The starting design is a nanobody that sits against strands and loops of a PilZ domain-containing protein from Bacillaceae, with CDR2 at the center of the contact. All structures and binding effects described here are computed, and none is measured.

Target: MGDRRYKRNEAFRYDFGKPLNCEYRQIKVVHDNIEIKSAPNAGEILNISPNGLQLSSEKGNRNLKNGEKVEFTFTLATEPFVMIGEVVWEKNEFHSTLYGVKFLTLGMEKAIVDDLKKFAKNQLKK

Starting nanobody: QVQLVESGGGLVQPGRSLRLSCAASGYTISDYYAAWYRQAPGKQRELVASILSSGYPVYADSVKGRFTISRDNGKNTVYLQMNSLKPEDTAVYYCNVNADDYWGQGTQVTVSS

A model of the two together, with the target as the first chain:
Amino acid sequence: MGDRRYKRNEAFRYDFGKPLNCEYRQIKVVHDNIEIKSAPNAGEILNISPNGLQLSSEKGNRNLKNGEKVEFTFTLATEPFVMIGEVVWEKNEFHSTLYGVKFLTLGMEKAIVDDLKKFAKNQLKK
Amino acid sequence: QVQLVESGGGLVQPGRSLRLSCAASGYTISDYYAAWYRQAPGKQRELVASILSSGYPVYADSVKGRFTISRDNGKNTVYLQMNSLKPEDTAVYYCNVNADDYWGQGTQVTVSS
């Protein structure tokens, strides 16, 4: 029995035709056990998978750095997601900076995939 | 030369409204991310509201539902409509566009009975 569907779902990546609006907050540890979150910033998600996302941040936003922890809030089809991620790469562009983010929040993979399927179905009705 | 000028502050009673303006000269601000910050005495400057070039806005938790950031295509101006003002909103308000590290003098908002 060679059912591979759950593994292929974990590799699933969705490219948004129109970038998905999000909020993001920088998280800093200022003492061993204390985390401080910034006010939310406006951002755009270019693509997403169960394991991460690609953020576009327009010039004017505070720059993120590799290794920085960031909280993302976004809604796909039904419910808001709050995901903690780590910046793993950046690429400067003329009007924006792109960031690759891996998720640190665990256990949300199925919820993301399920809501992405609903989101994609709604986009086909256009 | 690029300049940002904040205006519209004043002394108002709690529950009243103010509309702040951020007028730019030297470039077109409607193409860029814009943000409003505020700083109360003895506190750190905090982000209040931001707006993407697309017009998508984001707000600090303390002002959601009360404040609205917007821009006017024809006037090269970003606005902050502040409704239901509270004493806690008392601060100097600054705008920032295109991530410049320049901070002008801002506009004072004082909410007091």

Numbering runs sequentially along each chain, without an antibody scheme. The binder's L52, Y56 and V58 surround target A42, while its Y33 and A99 lie against target G60. Framework residues D61 and K64 form salt bridges with target R25 and E23. Each round mutates the best nanobody so far, called the parent.

Round 1 makes Y33F+L52I+N96Y+V97P. Y33 touches target G60 and hydrogen-bonds to N61, L52 covers target A42, E44 and E58, N96 grazes G60, and V97 has no lasting contact. The calculation favors the set, which becomes the parent. F33 loses the hydrogen bond, I52 keeps the same partners, and Y96 rests on G60. Binder Y32 now reaches target H95, and binder N98 bonds to the backbone of target K59. These additions may explain the gain, though no mutation is isolated.

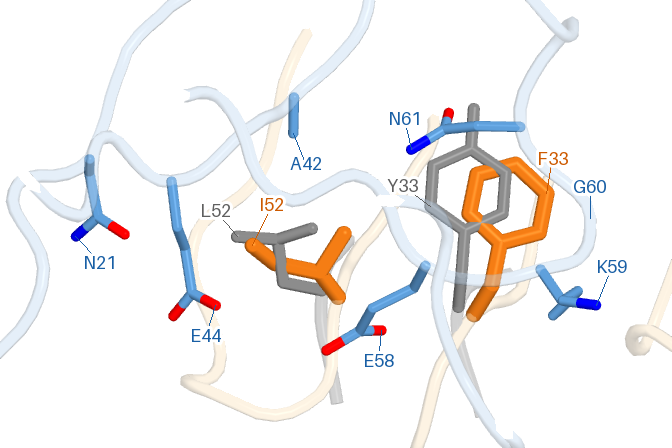
L52I and Y33F near target A42, E44, E58, G60 and N61, with old side chains gray, new ones orange and target residues blue. Here and below, any dashes link polar atoms that lie close in one sampled model; some don't hold up in repeat predictions, and the text doesn't count them.

Round 2 tries Y32F+S53G+S54A+Y96N. Y32 lies on target E58 and H95, S53 hydrogen-bonds to E58 through both backbone and side chain, S54 brushes target N21 and E44, and Y96 meets G60. The set is predicted to be severely damaging, leaving no reliable pose. Four hydroxyls disappear, and losing the one bonded to E58 is a plausible cause.

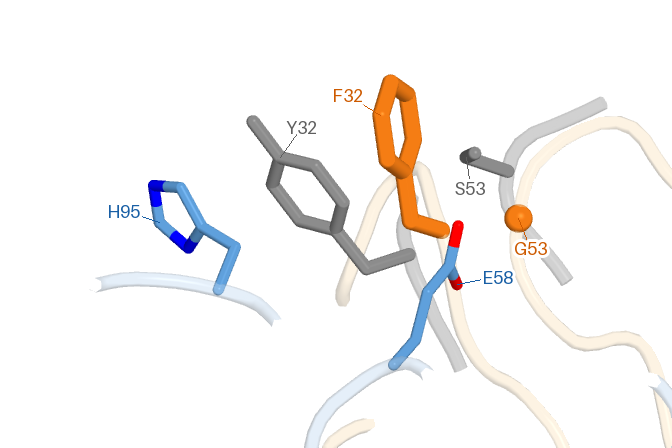
Y32F and S53G overlaid on the parent's pose, beside target E58 and H95.

Round 3, Y32L+I52N+Y56S, alters Y32 again, along with I52 over target A42, E44 and E58, and Y56 against target N21 and A42. It greatly underperforms in silico and cannot be placed with confidence. Polar asparagine and small serine probably make a poor cover for the methyl group of A42.

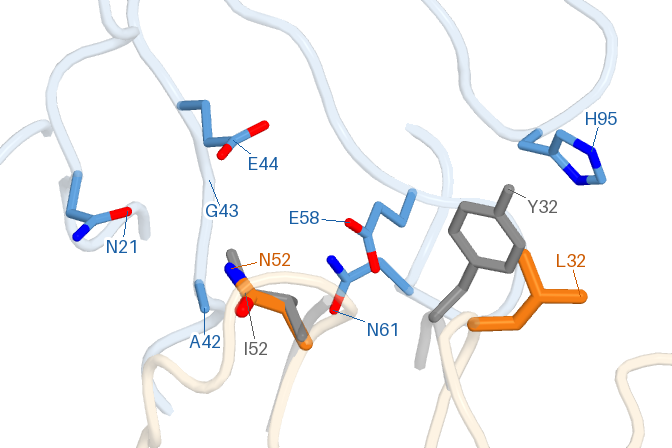
I52N and Y32L on the parent's pose, near target A42, E44, E58 and H95.

Round 4 tests Y56L alone, replacing the ring on target N21 and A42. The calculation strongly disfavors it and finds no convincing arrangement. Hydrophobicity seems insufficient here, as leucine lacks tyrosine's flat face, reach and hydroxyl.

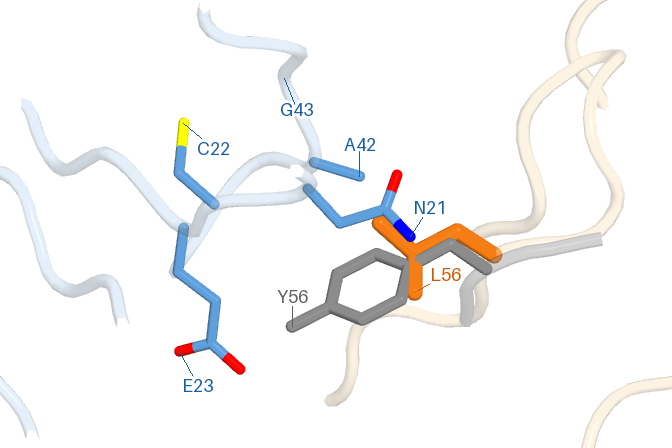
Y56L on the parent's pose, beside target N21, C22 and A42.

In round 5, S53Q replaces the serine that bonds twice to target E58. The modelled interaction gets much weaker, and the pose becomes uncertain. Glutamine can also donate hydrogen bonds, but is probably too long for a carboxylate held so close to the binder's backbone.

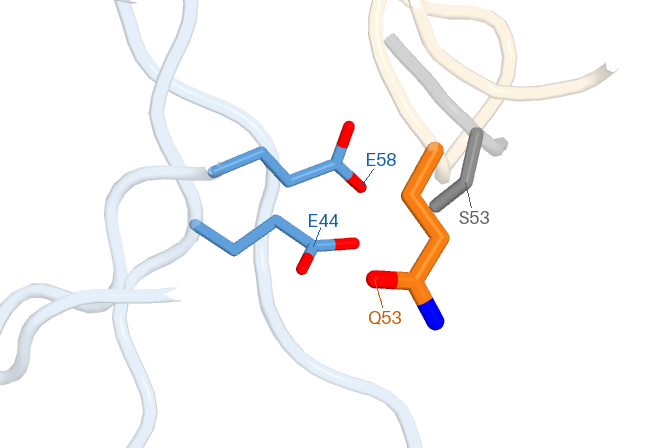
S53Q on the parent's pose, beside target E44 and E58.

Round 6 combines F33N+V58I+Y96D+N98S. F33, Y96 and N98 all touch target G60, N98 also bonds to K59, and binder V58 lies along target P40, N41 and A42. Heavy damage is predicted, with no dependable pose. Stripping two rings from the G60 loop may be responsible, although the other mutations could contribute.

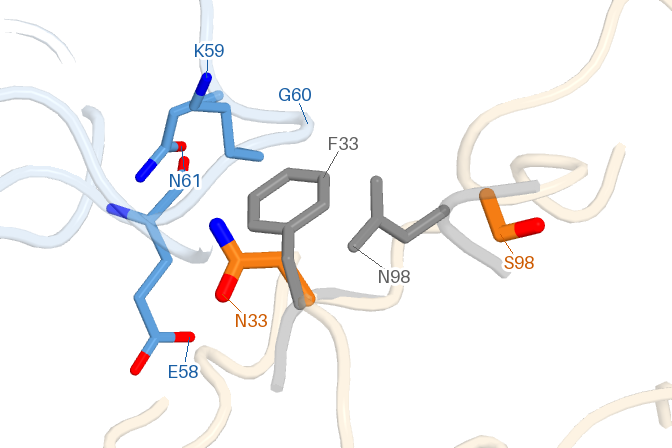
F33N and N98S on the parent's pose, along target E58 through N61.

Round 7 makes Y32I, at the contact with target E58 and H95. This variant falls far below the parent in silico and has no clear placement. A short, branched side chain presumably cannot span both partners as the ring does.

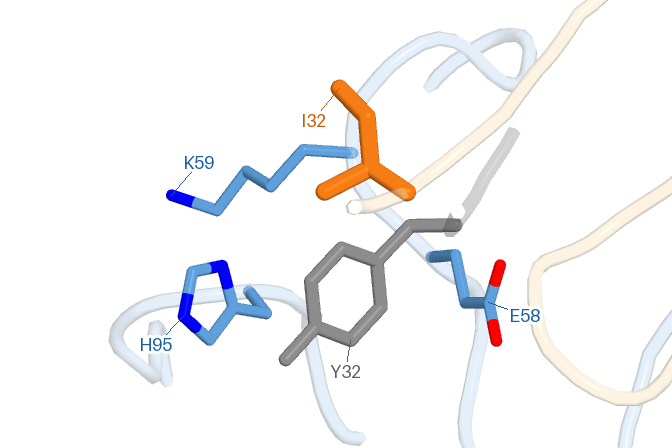
Y32I on the parent's pose, near target E58, K59 and H95.

Round 8, F33Y, returns a hydroxyl to the ring on target G60 and N61. It is predicted to be advantageous and is carried forward. Y33 adds packing on target K59 and a bond from its own backbone to E58, while binder N98 loses its bond to K59. The hydroxyl may help by reseating the ring, and round 1 probably gained despite Y33F.

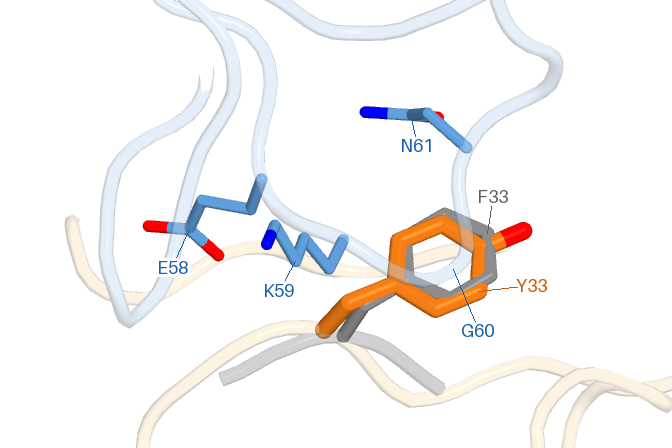
F33Y beside target E58, K59, G60 and N61.

Round 9 introduces Y32W+S53R+V58Y+P97I. Y32 and S53 share target E58, binder V58 covers target P40 through A42, and P97 has no persistent partner. The set is strongly disfavored by the calculation, which yields no trustworthy pose. Three enlarged side chains may crowd the interface, even though arginine complements glutamate in charge.

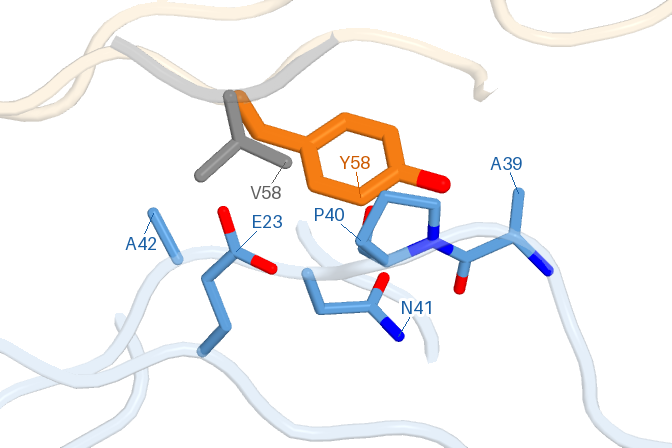
V58Y on the parent's pose, near target E23, P40, N41 and A42.

Round 10 applies Y32W+I52P+Y56D to the ring on target H95 and two residues flanking target A42. The modelled interaction weakens sharply, without a settled pose. Proline may distort CDR2, and aspartate replaces a ring with negative charge on an already glutamate-rich site.

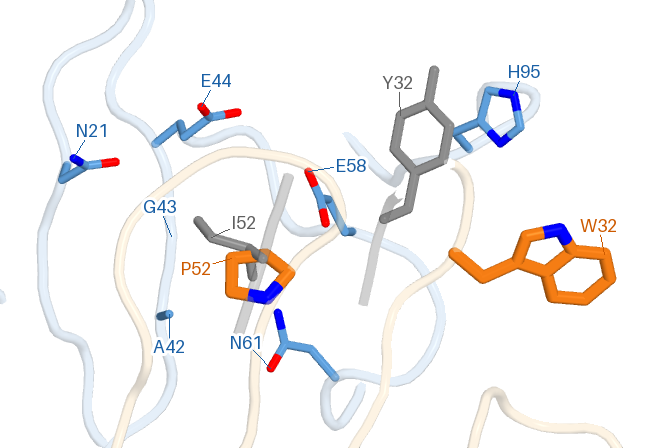
Y32W and I52P on the parent's pose, near target A42, E44, E58 and H95.

Round 11 isolates Y96N, at a tyrosine that has no steady target contact in the current parent. The reversion is predicted to be very damaging. N96 has no such contact either, so the contacts do not explain the result.

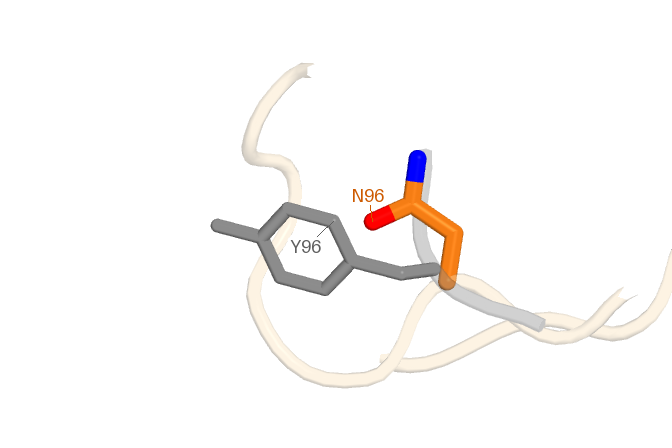
Y96N, with no target residue close enough to draw.

In round 12, Y33L replaces the ring lying along target K59, G60 and N61. It underperforms in silico. L33 keeps the backbone bond to target E58 but leaves K59. Binder Y32 loses E58 and binder S54 loses a hydrogen bond to target N21, while framework L47 gains target A39. Leucine seems to fit this loop less fully.

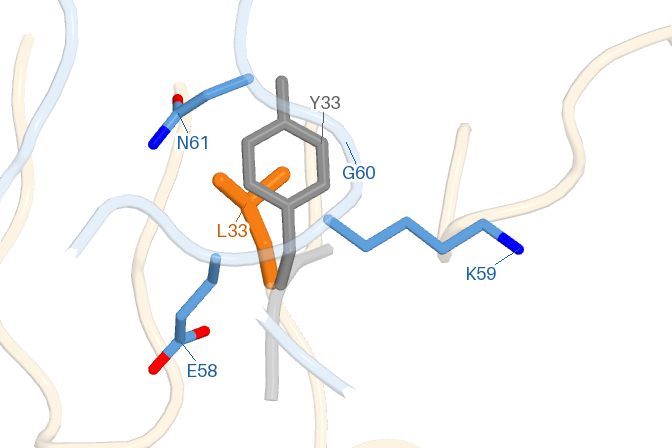
Y33L beside target E58 through N61.

Round 13 makes Y32F+Y33F+P97G, changing the tyrosines on target H95 and E58 through N61, plus a proline without stable contacts. The calculation disfavors this by a wide margin. F32 retains only H95, F33 loses K59, and the bond from binder S54 to N21 disappears. The hydroxyls may position the rings, and glycine may loosen CDR3.

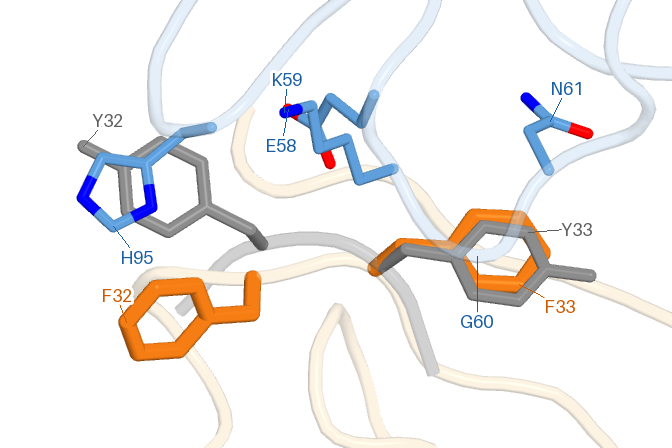
Y33F and Y32F near target E58 through N61 and H95.

Round 14 tries I52L+P57A+A99T. I52 covers target A42, E44 and E58, whereas P57 and A99 have no regular partners in this parent. The modelled interaction gets much stronger, making this the new parent. L52 adds target G43, binder Y33 packs against and hydrogen-bonds to target N41, and binder Y32 trades E58 for K59. The S54 bond to N21 is lost, so it appears dispensable. A57 and T99 make no steady contact but might adjust the loops, and credit cannot be divided among the three.

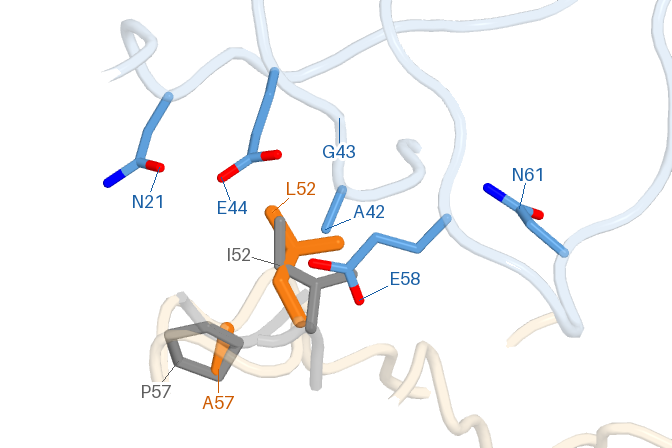
I52L and P57A with target A42, G43, E44 and E58.

Round 15 brings Y32H+Y33T+L52N+Y56L. Y32 now hydrogen-bonds to target H95, Y33 bridges target N41 and the G60 loop, and L52 and Y56 flank A42. The variant underperforms badly in silico, with its placement unresolved. Shrinking three tyrosines and making position 52 polar probably removes too much packing.

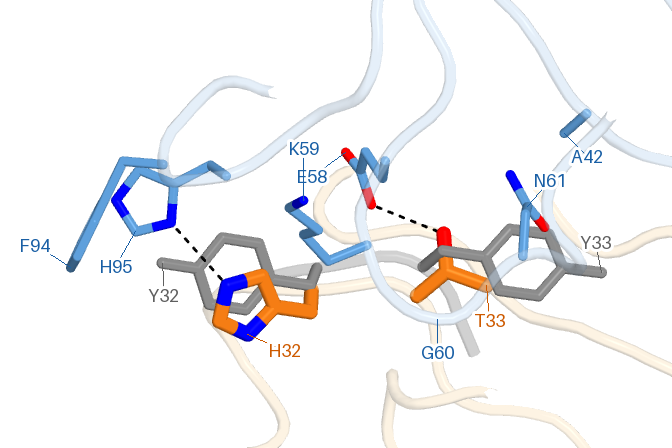
Y33T and Y32H on the parent's pose, near target E58 through N61 and H95.

Round 16 tests Y33M, at the residue touching target N41 and E58 through N61. A large loss is predicted. M33 still lies along the latter stretch but misses N41. Binder Y32 loses its K59 packing and H95 bond, framework L47 leaves N41, and binder K64 approaches the like-charged target R25. Flexible methionine apparently cannot replace a rigid ring with a polar tip.

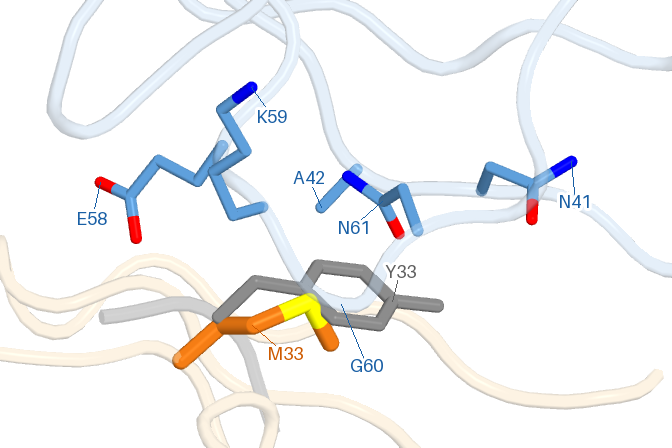
Y33M beside target N41, A42 and E58 through N61.

Round 17 makes Y27L+Y56L+Y96D. Y27 hydrogen-bonds to the backbone of target K59, Y56 covers target N21, C22 and A42, and Y96 now leans on target R62. The calculation heavily disfavors the set and gives no credible pose. Y56L, already damaging alone in silico, may be enough to explain this.

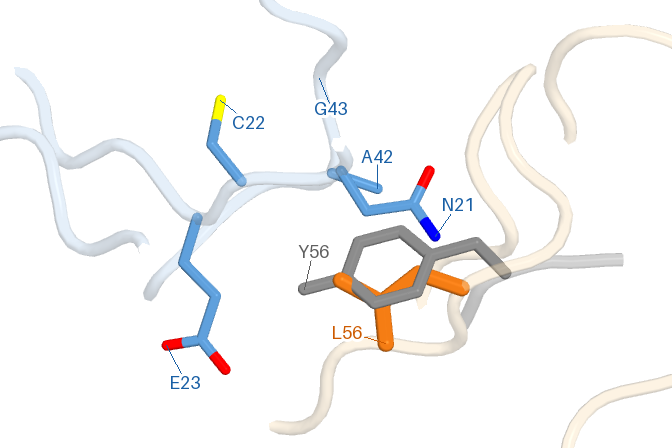
Y56L on the parent's pose, near target N21, C22 and A42.

The best design comes from round 14 and far outperforms the start in silico. It carries P57A+N96Y+V97P+A99T, with Y33 and L52 restored.

Final nanobody: QVQLVESGGGLVQPGRSLRLSCAASGYTISDYYAAWYRQAPGKQRELVASILSSGYAVYADSVKGRFTISRDNGKNTVYLQMNSLKPEDTAVYYCYPNTDDYWGQGTQVTVSS

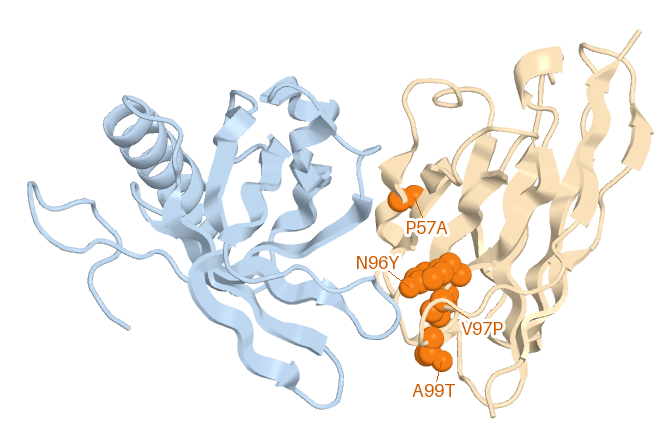
The final complex, with target pale blue, binder pale orange and side chains that differ from the start as orange spheres.

Against this target, the predictions favor tyrosines at binder positions 32 and 33, the first engaging target K59 and H95, the second linking target N41 to the stretch from E58 to N61. In CDR2 they favor an aliphatic residue at 52, tyrosine at 56 and compact valine at 58 around target A42, with a short serine at 53 for target E58. Positions 52 and 58 are varied only in combinations, so those preferences are less certain. Binder Y96 is also worth keeping, as is the grouping of L52, A57 and T99. The predictions argue against swapping the interface tyrosines for aliphatic or small polar residues, lengthening position 53, or adding bulk at several contacts at once.